# Fitting a helical minibinder to a DUF3347 domain-containing protein

The site on this DUF3347 domain-containing protein posed a problem of mixed chemistry. Its loops displayed greasy methionine, proline and phenylalanine side chains, with charged glutamates and exposed backbone groups nearby. A binder had to cover the nonpolar surface without stranding polar atoms that would otherwise be in water.

Target sequence: MKQLIRAALPVLAVILFAACNNNPEAAKSENTTDSMTHEGHDHSHMSENSAPAAAAVQLKDDKLNAVYQHYVHLTTALINGDEASAKIASNAIEAGAATVDGGNALGTSAAKITAAKDIEAQRIAYADLSNNFISLVKKSGLNSGALYVDYCPMAMESKGAYWLSANEEVKNPYFGEKMMTCGEVKETLK

Starting binder, 66 residues: NPEIRRLRRVEDWLYRYIDELWRLRMANGGGEAARYQRLFDAASVRLHKVSRRLKRAEREAARAAA

This is the structural model for those sequences.
């Protein structure tokens, strides 16, 4: 207990208090500047790390493969807090879902993301979309690659929520940079 | 609005604190992981309260400006 408090508290509390007390909006990010708390992790591009692994994934259902590419774009957009890109990706998922057997629920949840007023509403609707997509992927099966079913217990006001990723490294689409590492691989699909 | 700015700073701090607790929970096992999990849960409750208060303050400010 004291170990955690001492280790976490000095780092986080000092930085936060120094930032607040120093009026350091101008000087605060003593290391990353202007960015926030991406310390120690490769921010480079989840798209770079995701794209090679995603390209290795091939689902047995060919129409679902096309939808999967848009799901990767949607997930990346939400990781990055990019509302505009999320709308584009969800609109593409909706169109592709119409071609997939059993895709009605996926299409409905995608439409909710497209219609959402802000990123928070997009992330709420993404929970159902992810559940629907995971179900379709499990029904299809994979020809190649691996997919990881991730879970963050704090998502959806601590109800928990799932998503699918080709990367074993956790990048959280429900919180993005605010809590990038909140997640645990619950299941591997091969 | 000073209250809104303060609540945003507190919310940002709680997000970073909770993220660190999660990393520590995942890096440890047994009793240590259980301790970090309890702290994570308690901090999550605090965050939800701060977030609701912040949203209320933002709605109040928007209504006063209308």
């Amino acid at each position: 207990m004291k170990q955690l408090i001492r280790a976490a508290l000095p780092v986080l509390a000092v930085i936060l208090f120094a930032a607040c007390n120093n009026n350091p909006e101008a000087a605060k990010s003593e290391n990353t500047t202007d960015s926030m708390t991406h310390e120690g992790h490769d921010h480079s591009h989840m798209s770079e790390n995701s794209a090679p692994a995603a390209a290795a994934v091939q689902l047995k259902d060919d129409k679902l493969n096309a939808v999967y590419q848009h799901y990767v774009h949607l997930t990346t957009a939400l990781i990055n807090g990019d509302e505009a890109s999320a709308k584009i990706a969800s609109n593409a998922i909706e169109a592709g879902a119409a071609t997939v057997d059993g895709g009605n629920a996926l299409g409905t949840s995608a439409a909710k993301i497209t219609a959402a007023k802000d990123i928070e509403a997009q992330r709420i609707a993404y929970a159902d979309l992810s559940n629907n997509f995971i179900s379709l992927v499990k029904k299809s099966g994979l020809n190649s690659g691996a997919l990881y079913v991730d879970y963050c217990p704090m998502a959806m006001e601590s109800k928990g929520a799932y998503w699918l990723s080709a990367n074993e490294e956790v990048k959280n689409p429900y919180f993005g940079e605010k809590m990038m590492t909140c997640g645990e691989v619950k299941e591997t699909l091969k | 609005n000073p209250e809104i700015r303060r609540l945003r700073r507190v919310e940002d701090w709680l997000y970073r604190y909770i993220d660190e607790l999660w990393r520590l929970r995942m890096a440890n096992g047994g009793g240590e992981a259980a301790r970090y999990q309890r702290l994570f849960d308690a901090a999550s409750v605090r965050l939800h309260k701060v977030s609701r208060r912040l949203k209320r303050a933002e709605r109040e400010a928007a209504r006063a400006a209308a």

Every structure and outcome here came from a computer prediction, and binding was never measured. Each mutant carried one swap and was compared with the incumbent, the best design up to that point.

## M26E

Binder M26, on the first helix, rested against target E184. With glutamate in its place, the modelled interaction got weaker. The binder moved, and its W22 gained a contact with target T181, but E26 now lay near E184. Repulsion probably added to the cost of losing the methionine contact.

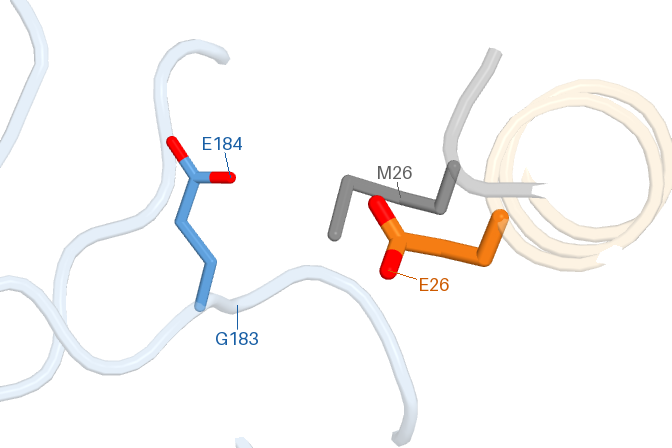
M26E beside target G183 and E184, with the old side chain gray, the new one orange and target residues blue. Dashes in these pictures mark polar contacts in a single prediction; the text follows the consensus of the predictions, so the two can differ.

## Y36W

Y36, on the binder's second helix, had no lasting contact with the target. The tryptophan mutant was predicted to bind better and became the incumbent. The binder settled differently, yet W36 made no consistent contact either, so the contacts left the gain unexplained.

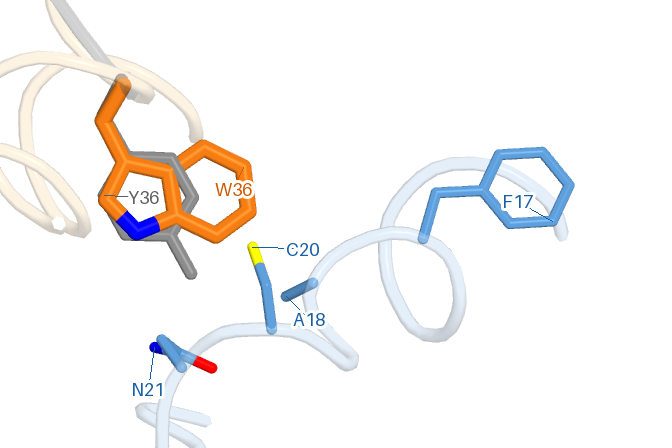
Y36W near target F17, A18, C20 and N21, with the old binder overlaid on the new pose.

## M26N

The next swap replaced binder M26, the neighbor of target E184, with asparagine. It was predicted to be damaging. The binder repositioned, and N26 lost touch with the target. A neutral amide was apparently no substitute for methionine's longer, nonpolar chain, so charge was unlikely to be the whole story here.

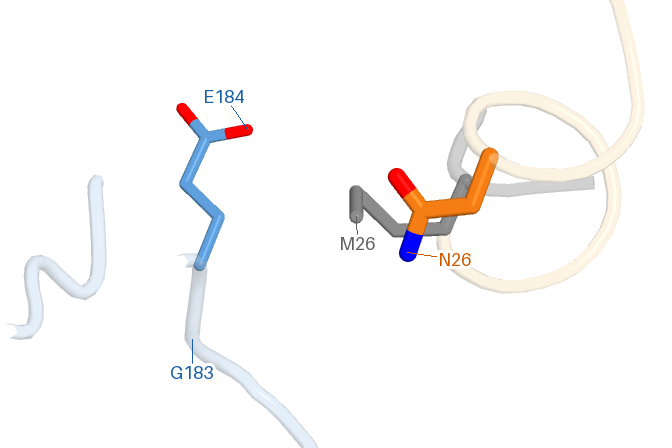
M26N with target G183 and E184.

## F40M

F40, on the binder's second helix, lay against target P153 and M154. Changing it to methionine made the modelled interaction much weaker, and the complex could not be placed reliably. Methionine is also hydrophobic, but it may have lacked the broad, rigid face that phenylalanine offered this patch.

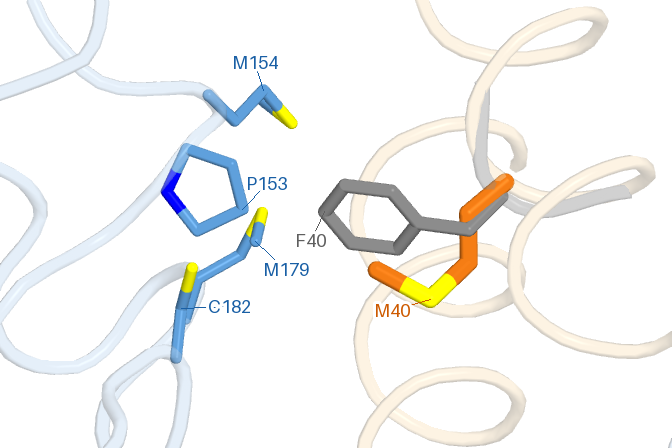
F40M overlaid on the earlier pose, with target P153, M154, M179 and C182.

## E32I

Binder E32, on the second helix, made no regular contact with the target. The isoleucine mutant was predicted to bind far worse, although I32 also stayed clear.

In the rearranged complex, binder D19 gained hydrogen bonds involving target M180 and T181. However, binder W22 lost its bond to the T181 backbone, M26 left target E184, and K55 lost its salt bridge to target E120. Those losses may have outweighed the gains, though why the swap provoked them was unclear.

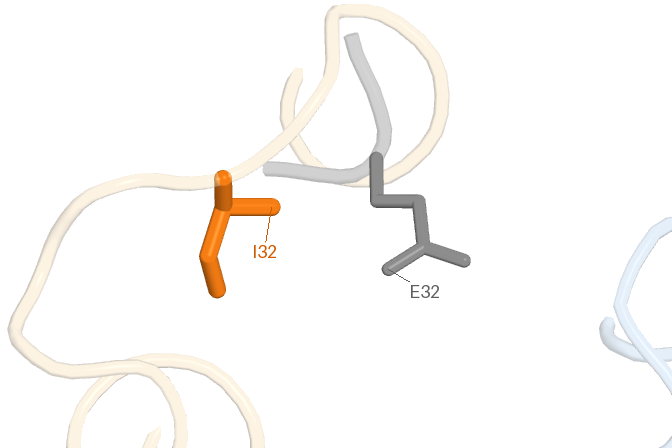
E32I with the old binder overlaid on the new pose and no target residue near enough to draw.

## M26G

Glycine removed the side chain with which binder M26 touched target E184. The modelled interaction weakened. G26 had no partner, and as the binder moved, its L47 came away from target M154. Both the missing side chain and glycine's poor helix propensity could have contributed.

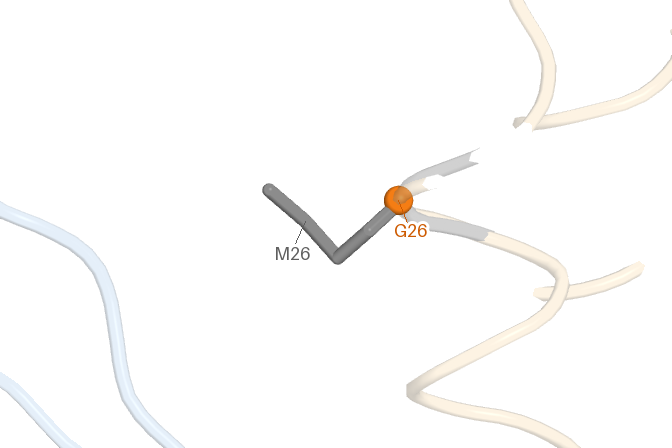
M26G with the old binder overlaid on the new pose and no target residue in range.

## K55E

K55, on the binder's second helix, leaned on target E120 and formed a salt bridge with it. Reversing the charge was predicted to be severely damaging. The binder's placement changed, and E55 did not engage the target, most likely because an attractive pair had become two carboxylates that repelled each other.

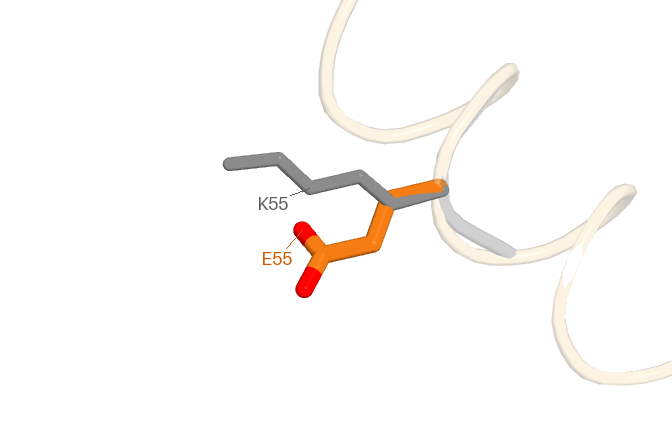
K55E with the old binder overlaid on the new pose and no target residue close enough to show.

## M26W

Tryptophan put a large ring where binder M26 had met target E184. This mutant was predicted to bind much worse. W26 still touched E184, but the binder was displaced: its R25 lost a salt bridge to E184, and its L47 separated from target M154. The bulky indole seemed to keep the local contact at the expense of others.

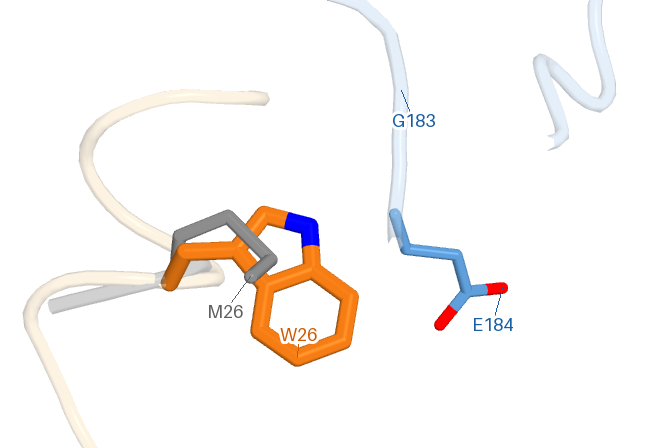
M26W next to target G183 and E184.

## E32L

Binder E32, which had no persistent target partner, was next changed to leucine. The modelled interaction became far weaker. L32 stayed off the target while the binder shifted, bringing its W22 against target T181 and pulling its L47 from target M154. Leucine suits helices well, so isoleucine's awkward branching was probably not the only trouble at this position.

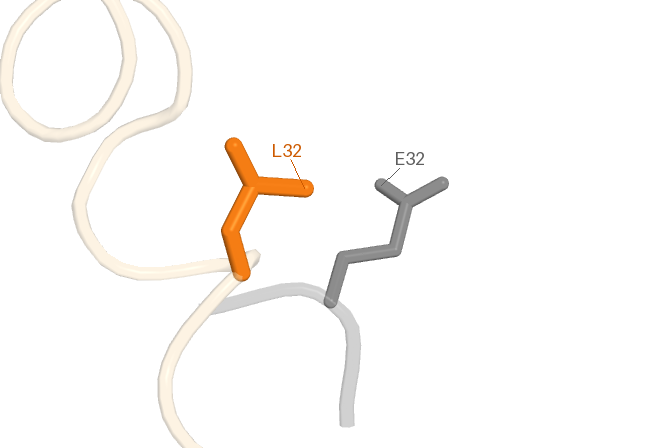
E32L with the old binder overlaid on the new pose and no target residue nearby to draw.

## R25H

R25, on the binder's first helix, formed a salt bridge with target E184. Histidine was predicted to be highly damaging, leaving no trustworthy arrangement of the complex. Shorter than arginine and mostly uncharged at neutral pH, it presumably could not maintain the ion pair.

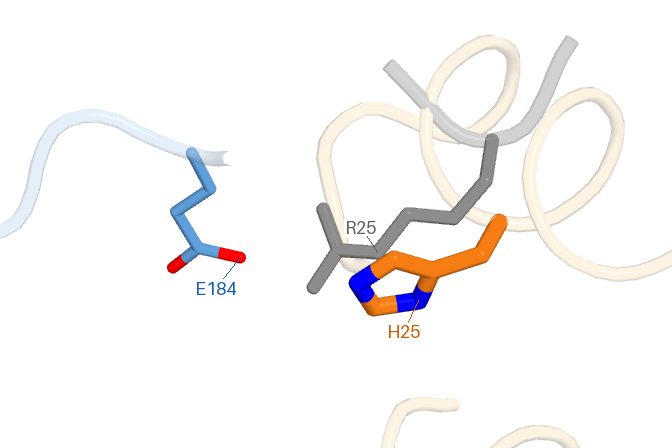
R25H with target E184.

## E32Y

Tyrosine was then tried in place of binder E32, which lacked any stable target contact. The mutant was predicted to bind far worse, and its docking was uncertain. All three replacements had removed a negative charge and added hydrophobic surface. Glutamate may have helped the binder hold its shape, but the interface contacts offered no direct explanation.

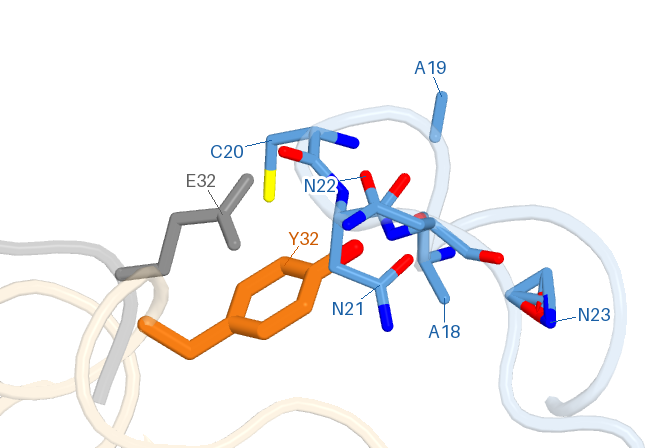
E32Y overlaid on the earlier pose, near target A18, A19, C20, N21, N22 and N23.

## F40H

Histidine put a smaller, more polar ring where binder F40 covered target P153 and M154. The modelled interaction weakened sharply. In the altered complex, H40 kept M154 but lost P153, and binder L47 also let go of M154. Together with F40M, this suggested that the patch needed a ring that was both broad and nonpolar.

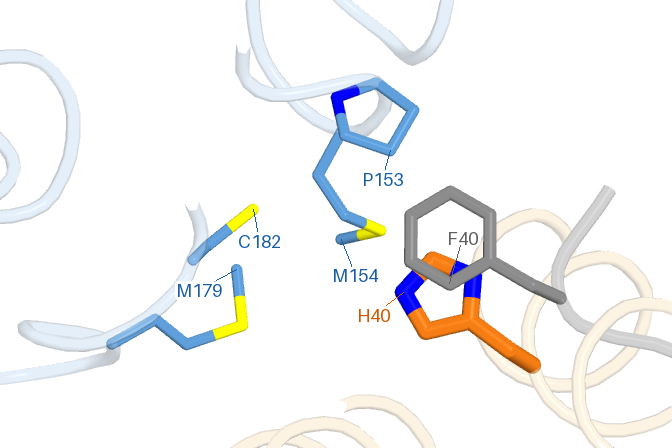
F40H among target P153, M154, M179 and C182.

## W22T

W22, on the binder's first helix, spread across target P153, C182, G183 and E184 and hydrogen-bonded to the backbone of T181. Threonine was predicted to be very damaging, and no dependable binding mode emerged. So small a side chain probably could neither cover that surface nor reach the backbone as the indole had.

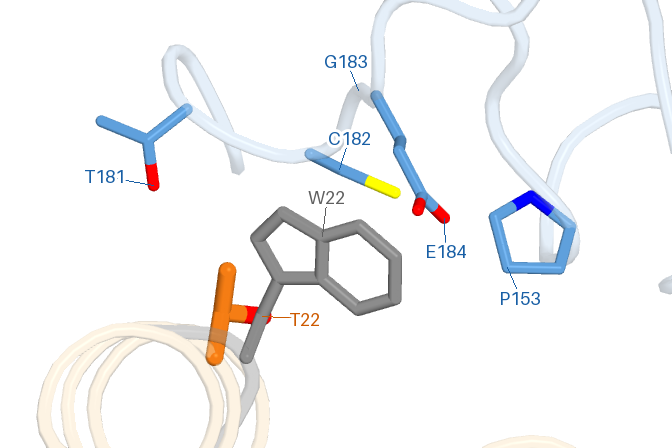
W22T overlaid on the earlier pose, with target P153 and T181 through E184.

## D19N

D19, on the binder's first helix, touched target M179 and hydrogen-bonded to target T181. With asparagine, the modelled interaction got stronger, and this mutant, which retained Y36W, became the incumbent.

The binder adjusted its position. N19 kept the M179 contact but exchanged the T181 bond for one to the backbone of target K178. Unlike aspartate, asparagine can donate a hydrogen bond to a backbone carbonyl, and it is easier to shield from water beside a methionine. Either property could have helped.

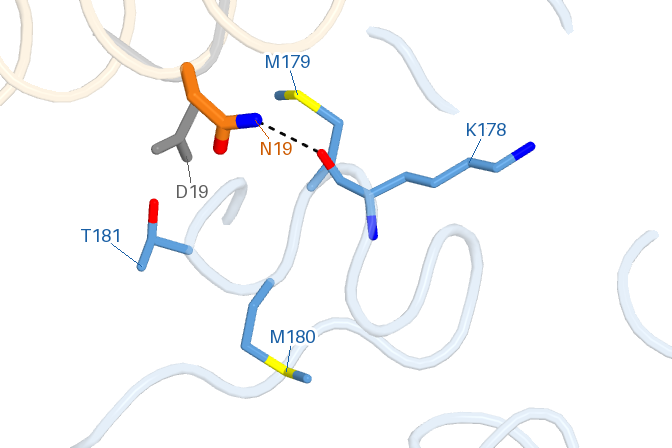
D19N beside target K178 through T181, with the old binder overlaid on the new pose.

## L24V

In the new incumbent, L24 on the binder's first helix touched target V11. Shortening it to valine was predicted to make binding far worse. V24 no longer met the target, and the binder moved enough to part its M26 from target E184 and its L47 from target M154. Valine's shorter reach and lower helix propensity were both plausible causes.

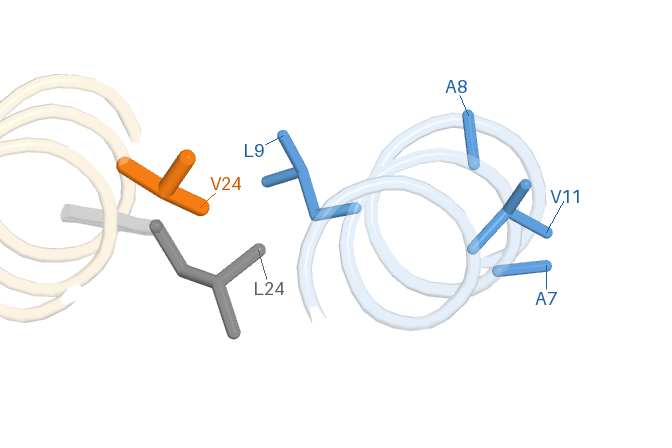
L24V near target A7, A8, L9 and V11.

## L39S

L39, on the binder's second helix, had no sustained contact with the target. Serine was predicted to be tolerated, with essentially no change, and the incumbent was kept. Despite some movement of the binder, S39 remained off the target, consistent with a position that contributed little to the interface.

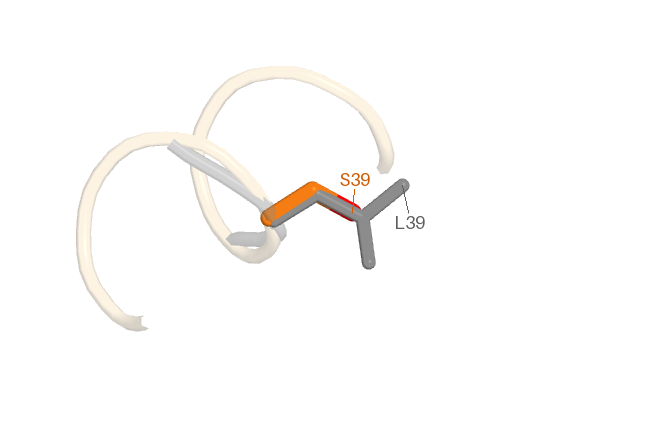
L39S with the old binder overlaid on the new pose and no target residue within drawing distance.

## The resulting design

The best design carried Y36W and D19N. It was predicted to bind far better than the starting binder, and its interface was modelled with confidence. In this complex, binder W36 did touch target A7, although that contact had not been established when the swap was first made.

Final binder: NPEIRRLRRVEDWLYRYINELWRLRMANGGGEAARWQRLFDAASVRLHKVSRRLKRAEREAARAAA

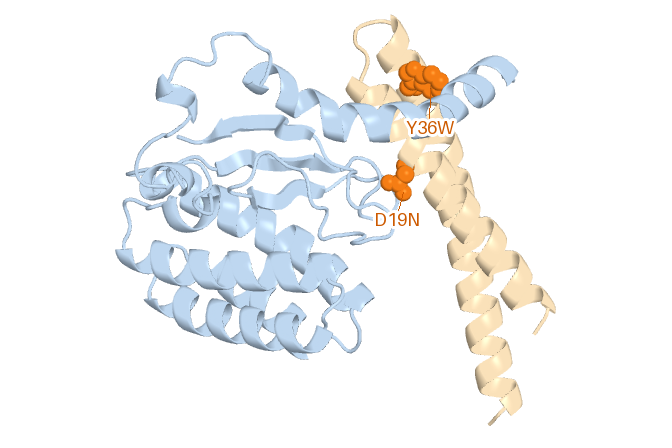
The whole final complex, with the target pale blue, the binder pale orange and side chains that differ from the start as orange spheres.

## What the target wanted from a binder

The predictions favored large aromatics over the target's loops: binder W22 across P153 and the T181 to E184 stretch, and binder F40 against P153, M154 and M179. They also favored positive partners for the target's glutamates, with binder R25 facing E184 and K55 facing E120. Binder Y15, I18, S44, L47, H48 and R52 made further contacts but were never varied.

Elsewhere on the binder, the models preferred a neutral amide at 19 beside the target's K178 backbone, leucine at 24 to reach target V11, and flexible methionine at 26 against target E184. Tryptophan at 36 and glutamate at 32 were favored for less obvious reasons, while position 39 accepted serine.

The changes that the predictions argued against were shrinking the aromatics at 22 and 40, shortening L24, weakening or reversing the positive charges at 25 and 55, making position 26 polar, tiny or bulky, and putting hydrophobic residues at 32.